# Designing a minibinder for an Mth938-like protein

The target is an Mth938-like domain-containing protein from Legionellales.

Target sequence: MELHRDTNPCSFHITSYEPGLIHINKTPIPHSLLIHPSRIYSSWRPQSWQELTIRDIEPCLSYKPDLVLIGTGELHQQVPSKLLAPLYANNIGVEVMRSSAACKTFALLSSDQRNVLAAVLIR

Starting binder: DNFEITAKEMEDFFDMFDRFLKRKNFSIKYLELVLSLAEKLLKKVKNKKYRKKLKKYIKIFKKALKKMQ

Predicted starting complex, target first:
């Protein structure tokens, strides 16, 4: 799905998640991604939390979100705060949780068109 | 949308709320997001112990928001 402009304020709904598979608008997606209510980034590089680097966090900045939800995969993982430094430096809220919780948080908050970004690690 | 929330997910949400409350500064927008999440969870969660704990967080977040406005 390509970039959308204000014609559909919440275009992307997460309808289910399990390790290895997320459904957005019932479309199955078998890889990690960034999800914003108005657009998605399907080419997001890391496929597990072990692969996550600071360079993978930097794309989140272009969305100018109020909150970034880091989904760490099947289990909650501690993400070193140093990796999240670009978000802290830009006064962007950051919460880290397992991907199922992150997806549910995104679904609950994006339904009110809140400016949240979910960075979902698929495994 | 089957929106059943597991015990492990509730642990993540409560950990998030606890971490949020330890922060020395945060924006009104961030607080509004966290409060909104807690209120939406309260509407979805049936477990009485979780609901009671969510209500406690909601009261704390509302008081904080009132002080900041």
């Amino acid at each position: 799905m390509e970039l959308h402009r204000d014609t559909n304020p919440c275009s992307f709904h997460i309808t289910s998640y399990e390790p290895g598979l997320i459904h957005i608008n019932k479309t199955p997606i078998p890889h990690s991604l960034l999800i914003h209510p108005s657009r998605i980034y399907s080419s997001w590089r890391p496929q597990s939390w072990q692969e996550l680097t600071i360079r993978d966090i930097e794309p989140c900045l272009s969305y100018k979100p109020d909150l970034v939800l880091i989904g760490t995969g099947e289990l909650h993982q501690q993400v070193p705060s140093k990796l999240l430094a670009p978000l802290y430096a830009n006064n962007i809220g950051v919460e880290v949780m397992r991907s199922s919780a992150a997806c549910k948080t995104f679904a609950l908050l994006s339904s009110d068109q809140r400016n949240v970004l979910a960075a979902v690690l698929i495994r | 949308d089957n929106f059943e929330i597991t015990a492990k997910e509730m642990e993540d949400f409560f950990d998030m709320f606890d971490r949020f409350l330890k922060r020395k500064n945060f924006s009104i927008k961030y607080l509004e997001l966290v409060l909104s999440l807690a209120e939406k969870l309260l509407k979805k969660v049936k477990n009485k112990k979780y609901r009671k704990k969510l209500k406690k967080y909601i009261k704390i977040f509302k008081k904080a928001l009132k002080k900041m406005q």

All structures and binding changes here are computed predictions, unconfirmed by experiment.

1. Does L33I, in the binder's second helix, help or hurt? Neither, by prediction, so the starting design stays. Both side chains rest against target D66, L67 and V116, and isoleucine trades target R114 for L109. This partly hydrophobic patch seems to accept either shape.

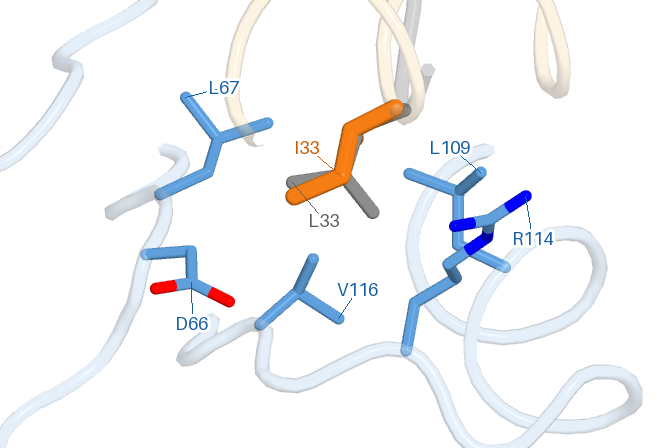
L33I beside target D66, L67, L109, R114 and V116, with the old side chain gray, the new one orange and target residues blue. Here and below, any dashes link polar atoms that lie close in one sampled model; the text goes by what most predictions agree on, which may be fewer bonds.

2. What verdict would you give F3M/L37F? Neutral; predicted binding is flat, and the pair is dropped. In the N-terminal loop, F3 lies against target K104, A107 and L108, whereas methionine only grazes K104. In helix 2, F37 keeps leucine's contacts with target T105 and L108 and adds L109. The loss and gain may cancel.

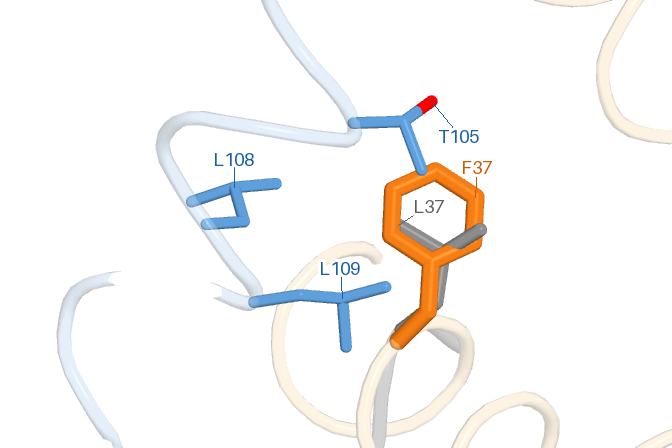
L37F with target T105, L108 and L109.

3. Does F13S/R23K/Y30F/L33N make the association less stable? Yes, it is predicted to, and the edits are discarded. Binder S13 leaves target A101, while K23 and F30 lose their predecessors' polar bonds to target E95 and the V94 backbone. N33 hydrogen-bonds to target R114 but gives up packing against D66 and V116. Any of these losses could contribute.

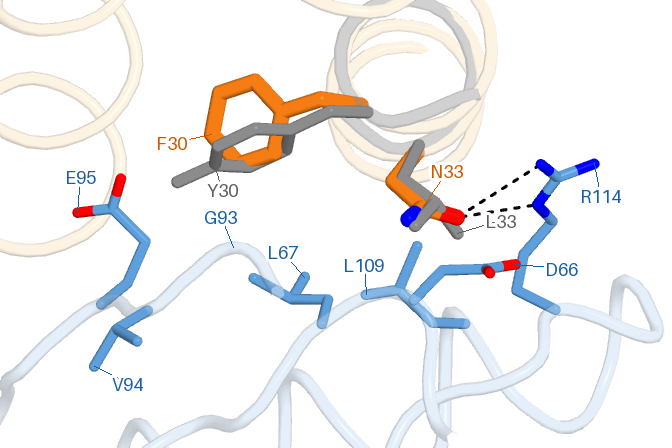
L33N and Y30F near target D66, L67, G93, V94, E95 and R114.

4. True or false: E9D/F13Q/R23E/S27G binds less tightly than the best design so far? True; predicted binding is far weaker, and the variant is dropped. In helix 1, the shorter D9 forms salt bridges with target R98 and K104 but loses S100 and A101. Q13 swaps packing against target A101 for a hydrogen bond to T105. In the loop between the helices, E23 loses arginine's bonds to target V94 and E95, plausibly through charge repulsion. Binder position 27 has no lasting contact either way. No edit can be blamed alone.

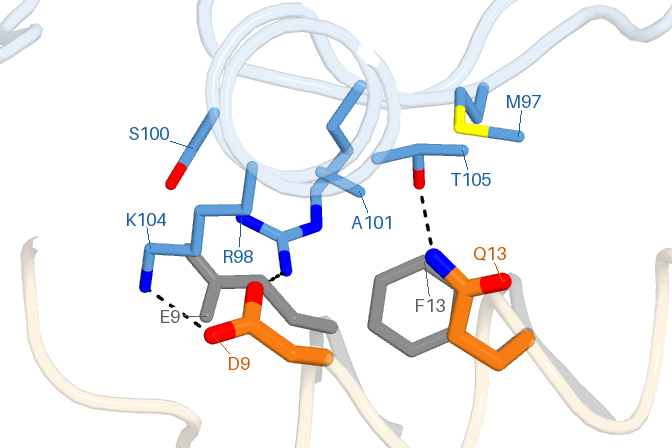
E9D and F13Q with target R98, S100, A101, K104 and T105.

5. Which verdict describes the predicted effect of E4K on binding? None. This loop residue hydrogen-bonds to target K104 through its own backbone, before and after, which probably explains why reversing its charge matters little. The binder keeps E4.

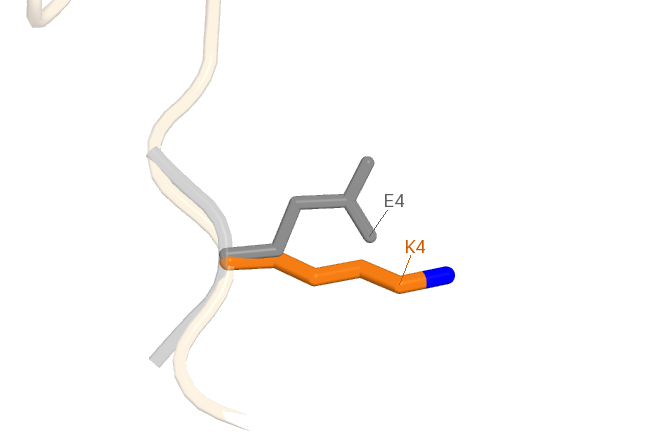
E4K, with no target residue close enough to draw.

6. Is I5L a help or a hindrance? Neither; modelled binding is about the same, and I5 stays. Either side chain merely brushes target K104 from the N-terminal loop. Binder F3 also loses contact with target A107, at no evident cost.

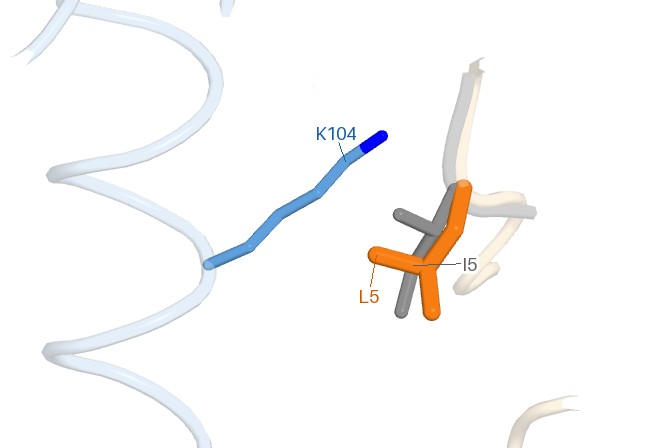
I5L near target K104.

7. How would you judge R23Y/L33N/L37I/K44M? Unfavourable; computed binding goes down, and nothing is kept. Y23 loses arginine's bonds to target V94 and E95, and N33 replaces leucine's packing with a hydrogen bond to target R114. Further along helix 2, I37 trades target L108 for L109, while M44 touches target L108 as lysine does. As in trial 3, a polar residue at binder position 33 is a suspect, though it is never tested alone.

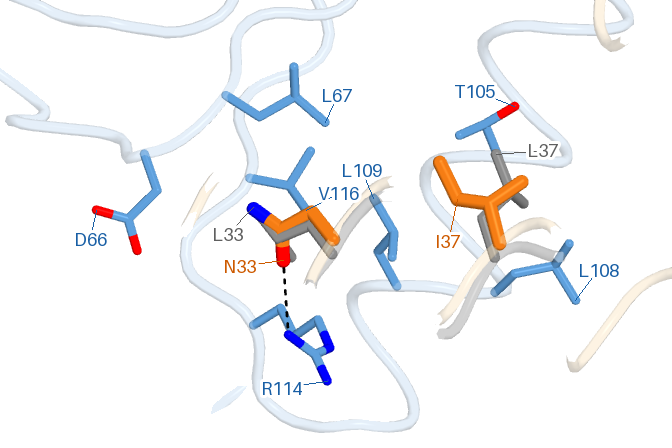
L33N and L37I with target L67, T105, L108, L109, R114 and V116.

8. Does D15R destabilise the complex? No, the predicted association becomes more stable, making this the best design so far. In helix 1, D15 has no persistent target contact, whereas the longer arginine settles against target H76. That extra reach likely explains the gain, even though binder R19 loses its hydrogen bond to the target V96 backbone.

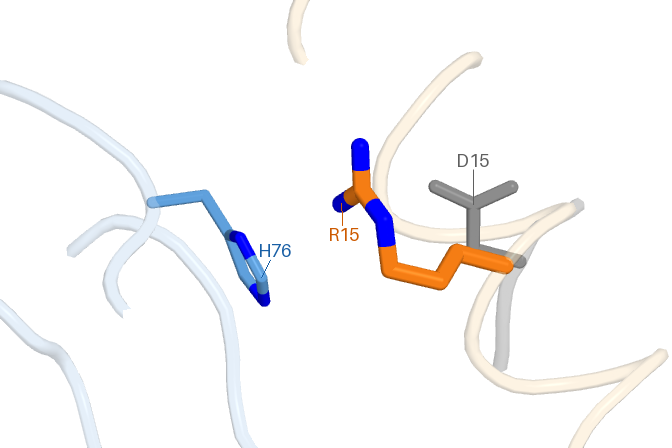
D15R with target H76.

9. True or false: adding Y30Q/L37F loosens binding? False; it is predicted to tighten, and both edits are carried forward. In helix 2, Q30 gives up tyrosine's contacts with target L67, V94 and E95, stays against G93 and hydrogen-bonds to the N91 backbone. Binder L37 touches only target T105 in this design, while the larger F37 also covers the hydrophobic L108 and L109. Elsewhere, binder F13 gains target M97 and binder R19 loses its salt bridge to target E95. L37F is also part of the neutral trial 2, so the credit belongs to the pair.

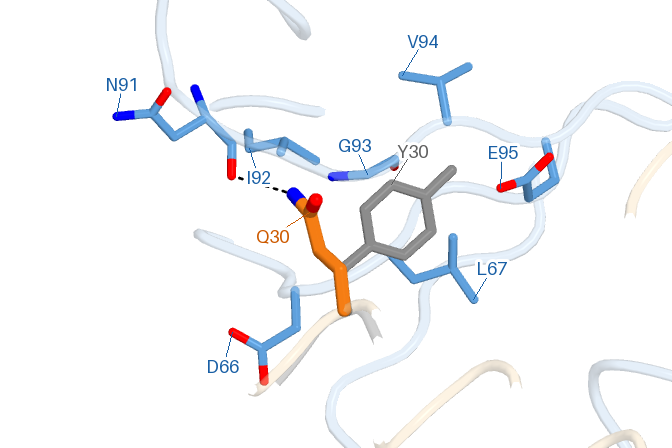
Y30Q with target L67, N91, G93, V94 and E95.

10. What does D12N/Q30I/E32K/L33V mean for predicted binding? Decline. The drop is large, and the variant is set aside. It cannot be placed reliably on the target, so its contacts are unknown. Beforehand, binder D12 packs against target M97 and holds R98 by a salt bridge and a hydrogen bond to its backbone. Asparagine cannot form that bridge, nor can I30 make a side-chain hydrogen bond to target N91. K32 puts positive charge near target R114, and V33 offers less packing surface. Which change matters most is unresolved.

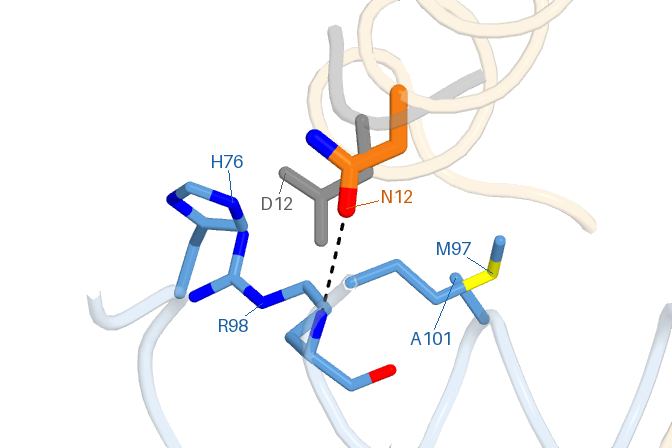
D12N with target H76, M97, R98 and A101.

11. Does E9L/F20Y help or hurt? It hurts predicted binding badly and is not kept. L9 still touches target S100 and A101 but loses glutamate's hydrogen bond to S100 and salt bridge to K104. Binder E4 also lets go of target K104, and binder F3 shifts from target L108 to I14, T15 and S16. Later in helix 1, Y20 gains a hydrogen bond to target E95. The losses around target K104 plausibly outweigh that gain, though the edits are not tested separately.

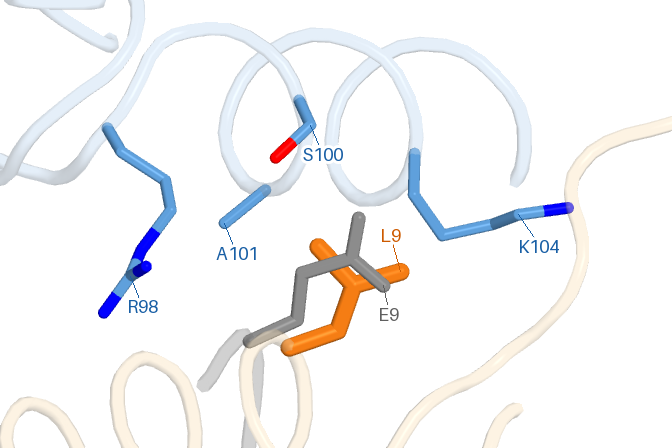
E9L with target R98, S100, A101 and K104.

12. What is your verdict on F3M/K8A/R23Q/L33I? Favourable; predicted binding goes up, and this becomes the best design so far. M3 keeps target L108 and trades A107 for K104. A8, in helix 1, loses most of lysine's contact with target R98. I33 leaves target D66, keeps R114 and gains the hydrophobic L67, L109 and V116. Q23 gives up the salt bridge to target E95, but binder R19 now bonds to target E95 and V94, perhaps compensating. Fuller packing may help, yet L33I is neutral in trial 1, so only the combination can be credited.

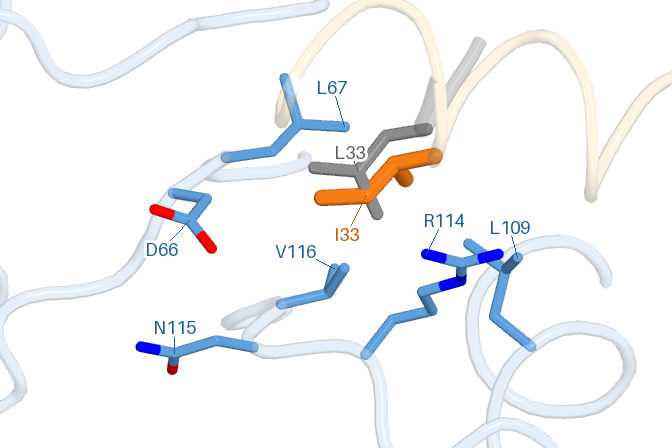
L33I among target D66, L67, L109, R114, N115 and V116.

13. Does E4I make the association less stable? No, computed stability is about the same, and E4 stays. The binder's backbone hydrogen bond to target K104 survives with isoleucine as it does with lysine, again suggesting that this side chain contributes little.

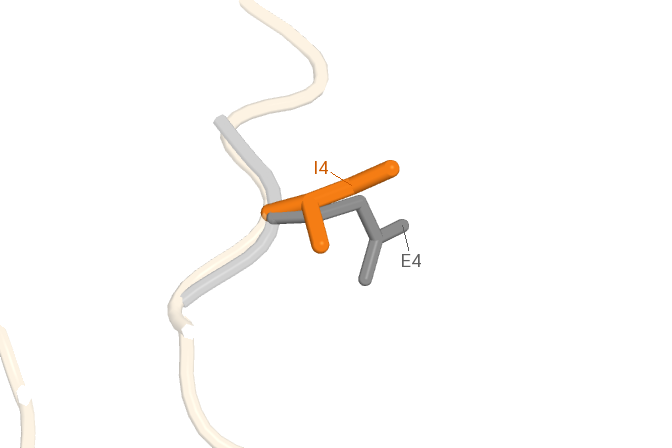
E4I, with no target residue near enough to show.

14. True or false: the R19K variant binds less tightly than the best design so far? False; predicted binding is roughly equal, and R19 is retained. Lysine at this helix 1 position loses the salt bridge to target E95 and the hydrogen bond to the V94 backbone, while binder I33 picks up target D66. The contacts do not clearly explain why the loss costs so little.

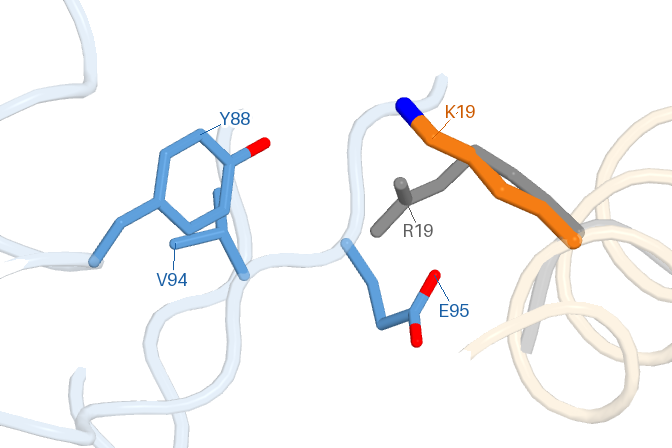
R19K with target Y88, V94 and E95.

15. What verdict sums up the expected binding consequence of K29E? None. Lysine and glutamate both lie against target D66 from helix 2, so charge here seems unimportant despite the acidic neighbour. The binder keeps K29.

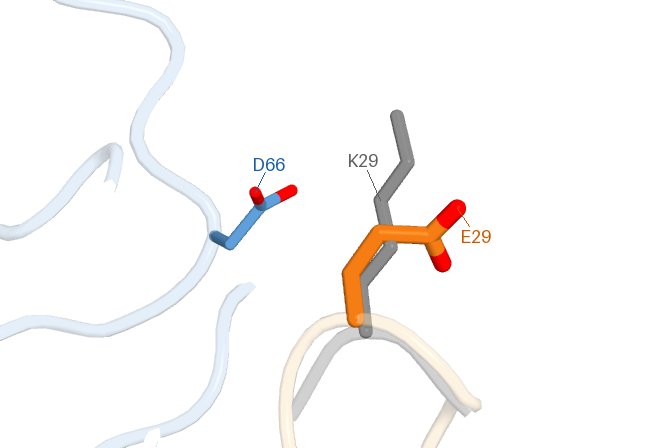
K29E beside target D66.

16. Does E4K/K40M help or hurt? Neither, in the prediction, so the pair is left out. K4 preserves the backbone bond to target K104. In helix 2, M40 loses lysine's salt bridge to target D112 and hydrogen bond to S111, but still packs against L108 and D112 and adds L109. Hydrophobic contact may offset the polar losses, although contacts shift elsewhere too.

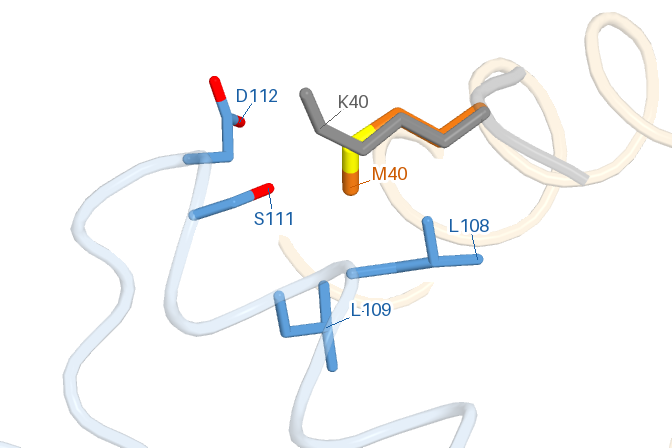
K40M with target L108, L109, S111 and D112.

The best design overall comes from trial 12. It carries F3M/K8A/D15R/R23Q/Y30Q/L33I/L37F and is predicted to bind far better than the starting design, with a confidently modelled interface.

Final binder: DNMEITAAEMEDFFRMFDRFLKQKNFSIKQLEIVLSFAEKLLKKVKNKKYRKKLKKYIKIFKKALKKMQ

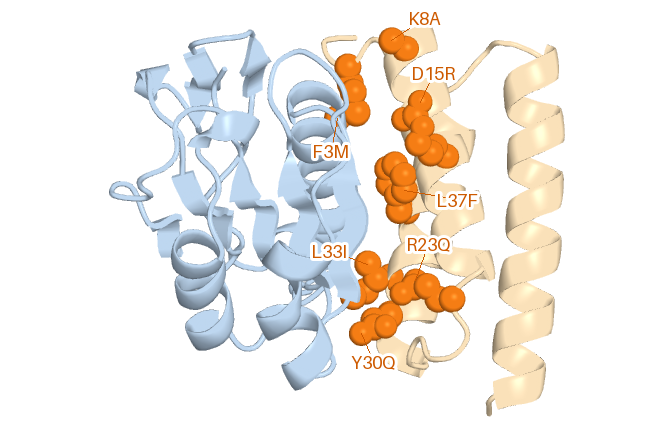
The whole final complex, with the target pale blue, the binder pale orange and side chains that differ from the start as orange spheres.

In the binder's first helix, the predictions favour glutamate at 9 for target S100 and K104, aspartate at 12 for target R98, and arginine at 15 to reach target H76. D15R is the only gain traced to a single edit. Binder F13 and M16 add hydrophobic packing around target M97.

In the second helix, they favour an aliphatic side chain such as isoleucine at 33 and phenylalanine at 37, which together cover target L67, T105, L108, L109 and V116. Glutamine at binder position 30 supplies hydrogen bonds to the target backbone. Binder positions 4, 5, 19, 29 and 40 appear to tolerate the replacements tried.

The predictions disfavour variants that shorten binder E9 or make it hydrophobic, neutralise D12, put polar residues at 13 or 33, or place an acid at 23 near target E95. Each of these warnings is an inference from edits made in combination.